Scientist: The target is phage protein GP46 from Gammaproteobacteria.

Target sequence: MKYFKLNALTAPISQKDGMTHAVLQSVYNYAESTKNDRARMDNNERGGTWSNELIEIVGSRDWTLKRAKLTDETLRLAKRFYEEALAWLIQQGHAKAIEVTVWREKPNQMGRNIMITLTDGSTFDVPLSKVDK

Starting binder: SNPEEFQLEMELAFIKLKRKNRRLYDEVVAFLVRRYGNGSVSDKDMIKILRKYEKRMDKRIFREFMDILLN

Predicted structure:
């Protein structure tokens, strides 16, 4: 029998469970695309998802890479987009450091990991699902 | 899947629900918190609870929840 811990949905951001939730929201919500993103995608989707939990919309532009081939450029863009999505956690003093790692797990599959350093110096990983291209 | 993987998959499914339908997300979470506090919900209880909302939930999101809970 498997158990879901509800604290993950309600925990304050100062705790591991709350920080994990904030990271997941930042990575999986859609940030608004830029003009360069739309040119690269060859469409006009703007994205963006509104959340009542935050003053500002948090999210990542990584969804704009949905149809991109898994080139080195795509890996560099993905890493940059996740760093942008998570910057607010450092800027607002919730995390001391964040390390984004992306890699080619398979020729068309990107692996992803986020390592968080909390303000007390403790670290933990938030492993993300792999992305098929 | 191991307990940590199950936990993250369920968190992701709830994030997708919040993104798609914030009102329904708030209702489901409020019900869960009212009944369980900040404790744990078994996969069996979660299945029964989420089925009550199936008609109001995006079909792909509901299927994602069931895939996680039944496997």
């Amino acid at each position: 029998m498997k158990y879901f811990k509800l604290n993950a949905l309600t925990a304050p951001i100062s705790q591991k469970d709350g920080m994990t939730h904030a990271v997941l929201q930042s990575v999986y919500n859609y940030a608004e695309s830029t003009k360069n993103d739309r040119a690269r995608m060859d469409n006009n989707e703007r994205g963006g998802t509104w959340s009542n939990e935050l003053i500002e919309i948090v999210g990542s532009r990584d969804w704009t890479l949905k149809r991109a081939k898994l080139t080195d450029e795509t890996l560099r863009l993905a890493k940059r987009f996740y760093e942008e999505a998570l910057a607010w956690l450092i800027q607002q003093g919730h995390a001391k450091a964040i390390e984004v790692t992306v890699w080619r797990e398979k020729p068309n599959q990107m692996g992803r990991n986020i390592m968080i350093t909390l303000t007390d110096g403790s670290t933990f990983d938030v492993p993300l699902s792999k992305v098929d291209k | 899947s191991n307990p940590e993987e199950f936990q993250l998959e369920m968190e992701l499914a709830f994030i997708k629900l919040k993104r798609k339908n914030r009102r329904l997300y708030d209702e489901v979470v409020a019900f869960l918190v009212r009944r369980y506090g900040n404790g744990s919900v078994s996969d069996k209880d979660m299945i029964k609870i989420l089925r009550k909302y199936e008609k109001r939930m995006d079909k792909r999101i509901f299927r994602e929840f069931m895939d996680i809970l039944l496997n």

Every structure and binding outcome here is a computed prediction, with no measurement behind it.

The first mutant is L8V. The binder's L8 only grazes the target's T20 and L24. What does valine do?

Colleague: It comes out about level with the starting design, which stays the running best. V8 rests against target L24 and Y28. Elsewhere, binder K16 reaches target W50, while binder I15 loses target H21, so gains and losses may cancel.

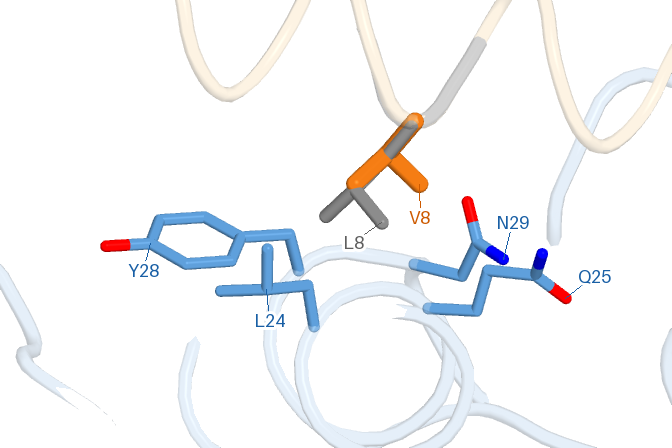
L8V near target L24, Q25, Y28 and N29, with the old binder overlaid on the new pose, the old side chain gray, the new one orange and target residues blue. Here and below, any dashes link polar atoms that lie close in one sampled model; the text follows the consensus of the predictions, so the two can differ.

Scientist: Binder I68, in helix 4, hydrogen bonds to target K2 through its backbone. What about I68V?

Colleague: Predicted binding is essentially unchanged, so isoleucine stays. Valine makes the same bond, as is reasonable for a contact that uses the main chain.

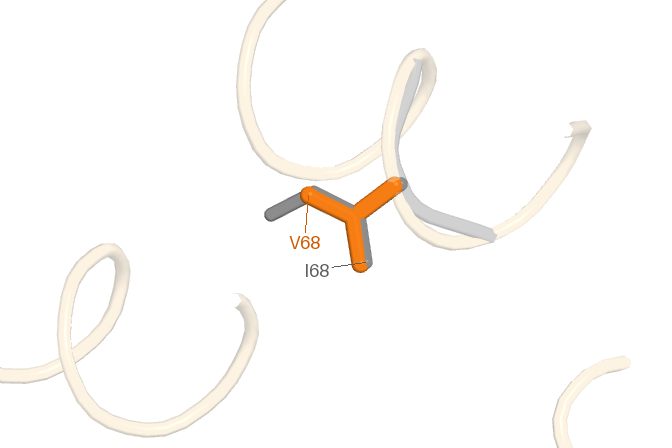
I68V, with the old binder overlaid on the new pose and no target residue near enough to draw.

Scientist: S40, on the binder's strand, lies against target Y3. How does S40A fare?

Colleague: It ties in the prediction and is not kept. Alanine still touches Y3, which suggests that the serine hydroxyl adds little.

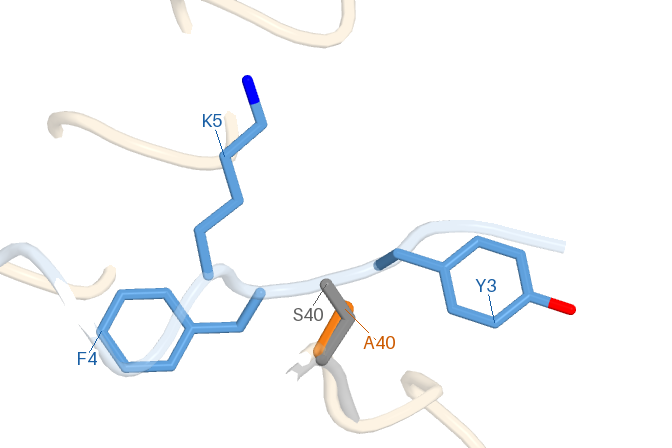
S40A beside target Y3, F4 and K5.

Scientist: Binder R19, in helix 1, hydrogen bonds to the backbone of target Y28 and leans on Y30. What happens with R19N?

Colleague: It is expected neither to help nor to hurt, and arginine remains. The shorter asparagine gives up both contacts and hydrogen bonds to target N29, perhaps an even trade.

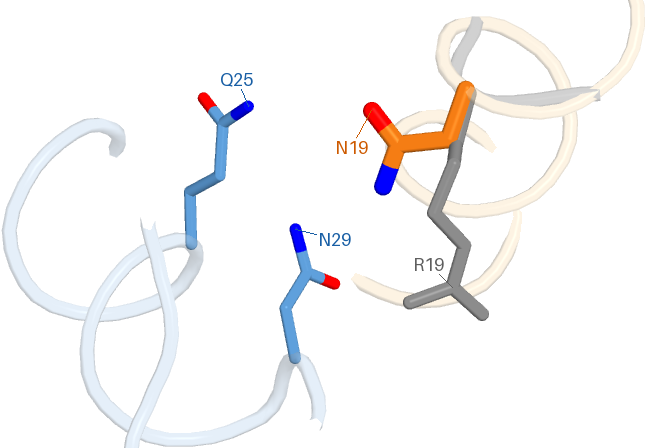
R19N near target Q25 and N29, with the old binder overlaid on the new pose.

Scientist: On the same helix, I15 nestles against target H21, L24 and Q25. And I15H?

Colleague: That mutant is predicted to bind worse and is dropped. Histidine finds no lasting contact with the target. A flat, polar ring probably fits the patch around L24 less well than a branched hydrocarbon.

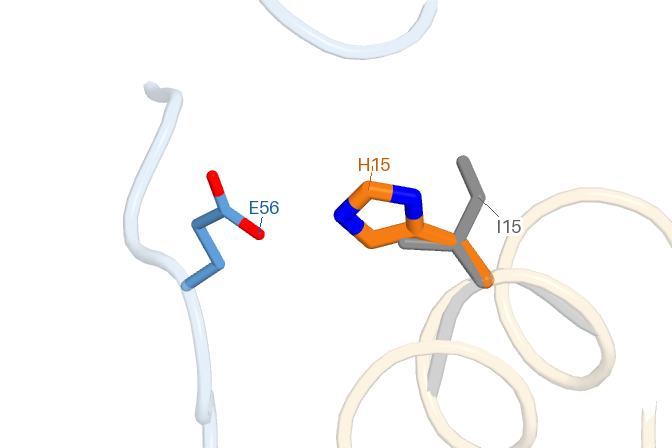
I15H with target E56, the old binder overlaid on the new pose.

Scientist: Binder E11 sits against target F4, A8 and L24. What does E11Y do among those nonpolar neighbours?

Colleague: It comes out behind in the prediction, so glutamate stays. Tyrosine touches target A8 and L9, and the pose shifts. Binder Q7 gains a hydrogen bond to the backbone of target Y3, while binder I15 loses target H21. The ring may be too bulky for the original arrangement.

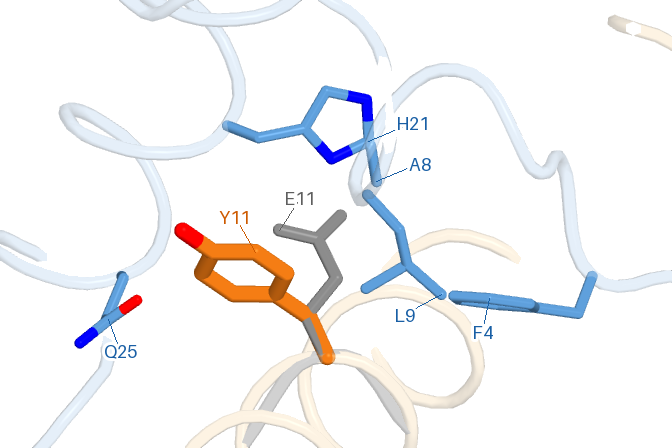
E11Y among target F4, A8, L9, H21 and Q25, with the old binder overlaid on the new pose.

Scientist: Next is F14N. This phenylalanine in the binder's helix 1 presses against target F4 and L9.

Colleague: The edit is expected to hurt and is left out. Asparagine only brushes F4 and loses L9. A small polar amide presumably cannot cover these hydrophobic side chains as the aromatic ring does.

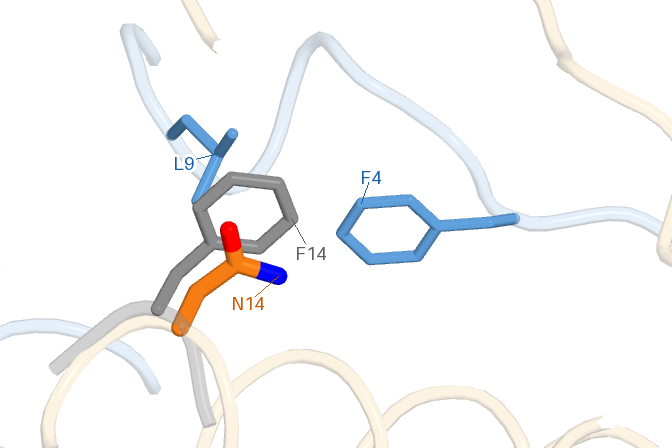
F14N beside target F4 and L9.

Scientist: E54, in the binder's helix 3, has no stable contact with the target. What comes of E54R?

Colleague: It is predicted to bind better and becomes the running best. Arginine has no stable target contact either. Elsewhere, binder K18 gains a hydrogen bond to target Q25, and binder E11 loses target F4. Reversing the charge might act indirectly, but the contacts do not settle the cause.

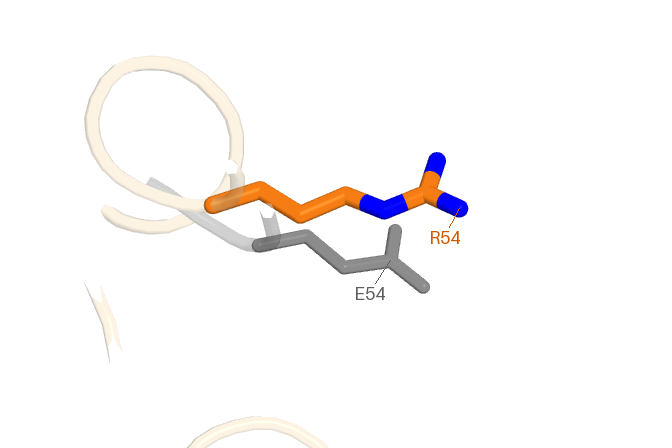
E54R, with no target residue near enough to draw.

Scientist: With R54 in place, what about F31D? Binder F31, in helix 2, also lacks a consistent partner on the target.

Colleague: This mutant is superior by the score, so the running best now carries E54R and F31D. Aspartate makes no lasting target contact, and the interface offers no explanation for the gain.

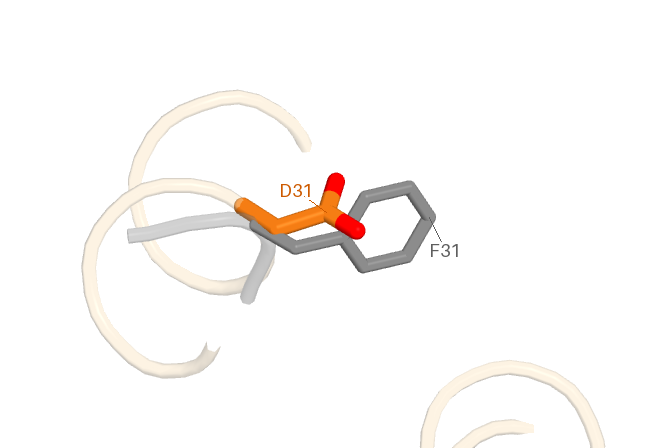
F31D, with no target residue close enough to show.

Scientist: N71, at the binder's C terminus, lightly touches target K2. Does N71D change anything?

Colleague: Predicted binding stays about the same, and the edit is not carried forward. The backbones of binder D71 and L69 both hydrogen bond to K2. Such bonds at a chain end may be too exposed to water to add much.

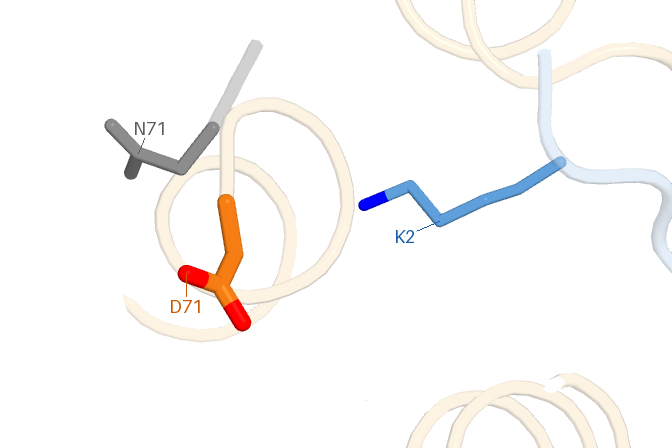
N71D beside target K2.

Scientist: In the running best, binder R19 only skims target Y28, N29, Y30 and W50. How does R19Y do?

Colleague: It is predicted to bind far worse, and arginine is retained. Tyrosine settles on target L54, and binder L8 picks up target Y28. However, binder E11 and I15 both lose target L24, and binder K18 loses its hydrogen bond to target Q25. Since asparagine is tolerated here in the starting design, the likely trouble is that accommodating the rigid ring disturbs helix 1's other contacts.

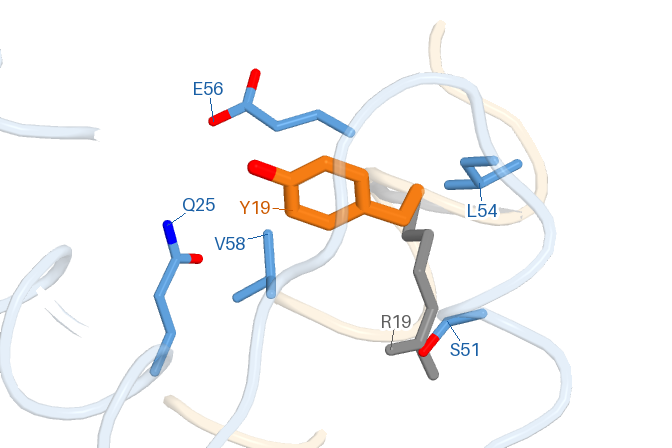
R19Y with target Q25, S51, L54, E56 and V58, the old binder overlaid on the new pose.

Scientist: Binder V33, in helix 2, is just within reach of target L6 and T10. What about V33L?

Colleague: It is inferior by the score, so valine stays. Leucine rests on T10 and no longer touches L6. Its extra length may fit awkwardly, though the contacts alone do not explain the decline.

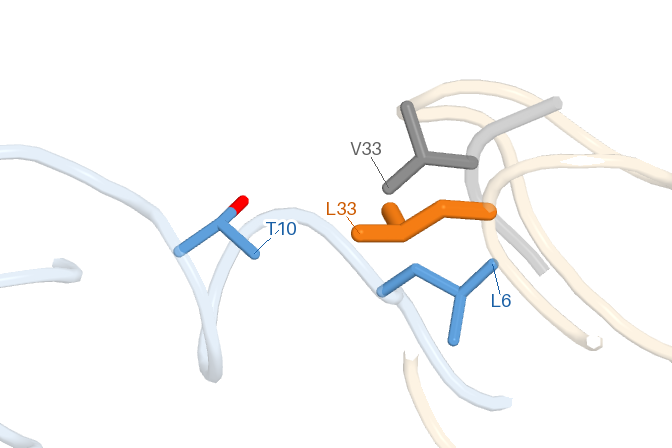
V33L beside target L6 and T10.

Scientist: Binder K18 hydrogen bonds to target H21 and Q25 and also lies along Q25. What happens with K18M?

Colleague: That comes out far behind in the prediction and is discarded. Methionine still lies along Q25, but both hydrogen bonds disappear. It has a similar shape without the amino group, so lysine's polar tip probably matters in this design.

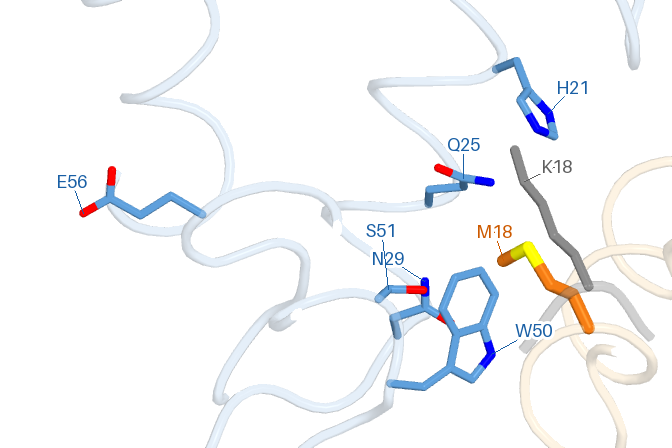
K18M with target H21, Q25, N29, W50, S51 and E56.

Scientist: L12, in the binder's helix 1, rests on target L24 and Y28. How does L12V fare?

Colleague: It is expected to help, and joins E54R and F31D in the running best. Valine keeps both contacts and adds target V131. Binder L8 and E9 also reach V131, and binder E5 meets target K130, although binder K18 loses its hydrogen bond to target Q25. The shorter side chain may let the target's C-terminal segment settle against the helix.

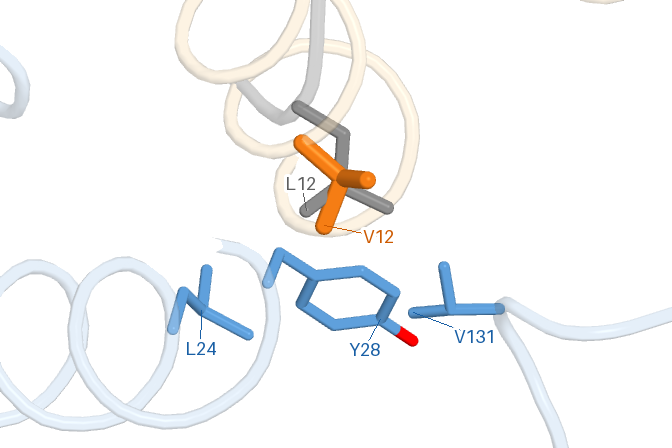
L12V among target L24, Y28 and V131.

Scientist: Binder N71 still makes only glancing contact with target K2. And N71Y?

Colleague: The prediction shows no real difference, so asparagine stays. Tyrosine also merely grazes K2. Together with the aspartate mutant, this suggests that the side chain here matters little.

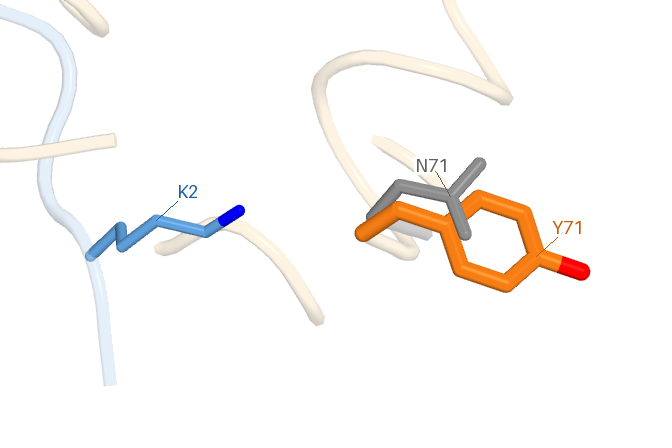
N71Y beside target K2.

Scientist: What about S40W, where the binder's serine touches target Y3?

Colleague: It is about even by the score and is not adopted. Tryptophan spreads over target Y3, F4 and K5. Serine, alanine and tryptophan all fare alike, perhaps because this stretch holds on mainly through the backbone hydrogen bonds of binder G39 and V41.

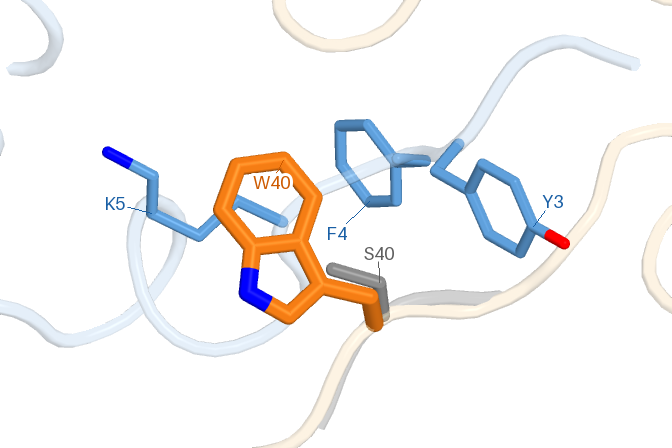
S40W beside target Y3, F4 and K5.

Scientist: In the running best, binder R19 again hydrogen bonds to the backbone of target Y28 and touches Y30. What does R19M do?

Colleague: It is predicted to bind about as well, leaving the running best unchanged. Methionine lies against target N29 and Y30 without the hydrogen bond. Binder E5 loses target K130, and binder L8 and E9 lose target V131. Those contacts therefore seem dispensable, which cautions against crediting them for the gain from L12V.

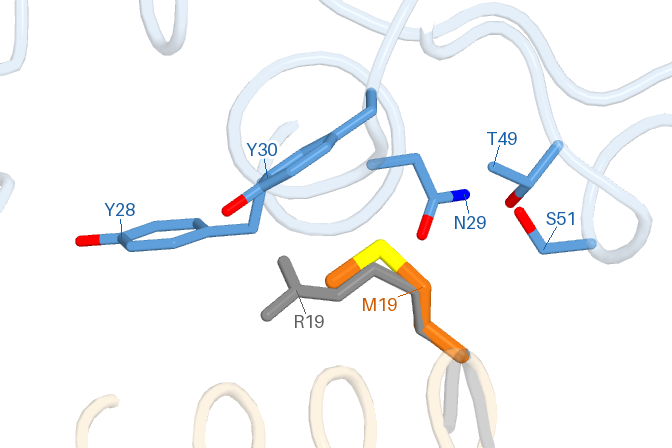
R19M with target Y28, N29, Y30, T49 and S51.

Scientist: Which design is best overall?

Colleague: The one carrying L12V, F31D and E54R, which is predicted to bind far better than the start and has a confidently modelled interface.

Its sequence: SNPEEFQLEMEVAFIKLKRKNRRLYDEVVADLVRRYGNGSVSDKDMIKILRKYRKRMDKRIFREFMDILLN

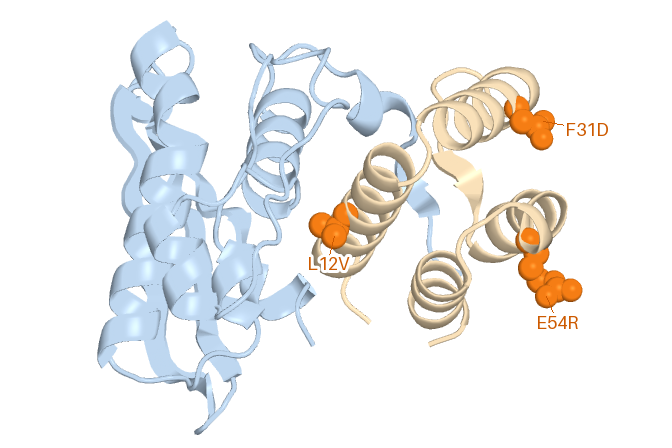
The final complex, with the target pale blue, the binder pale orange and the side chains changed by L12V, F31D and E54R as orange spheres.

Scientist: So what does this target want from a binder?

Colleague: The predictions favor hydrophobic cover for two target patches. Around target F4 and L9, binder F14 supplies a large nonpolar ring, with F6, M10 and M46 also gathering on F4. Around target L24 and Y28, branched nonpolar side chains suit the binder: isoleucine at 15, and valine over leucine at 12. Nearby, glutamate is preferred to tyrosine at 11, and lysine, with its hydrogen-bonding tip, is strongly preferred to methionine at 18.

The modelled interface also pairs the backbones of binder G39, V41 and D43 with target L6, F4 and K2, respectively, though no edit tests those positions. Away from the interface, the predictions favor aspartate at binder position 31 and arginine at 54, for unclear reasons. Positions 8, 40, 68 and 71 tolerate the substitutions tried, and 19 accepts arginine, asparagine or methionine.

The edits expected to hurt mostly fall on the binder's helix 1. Apart from leucine at 33, the predictions advise against polar replacements at 14 or 15, removing the amino group at 18, and a bulky tyrosine at 11 or 19.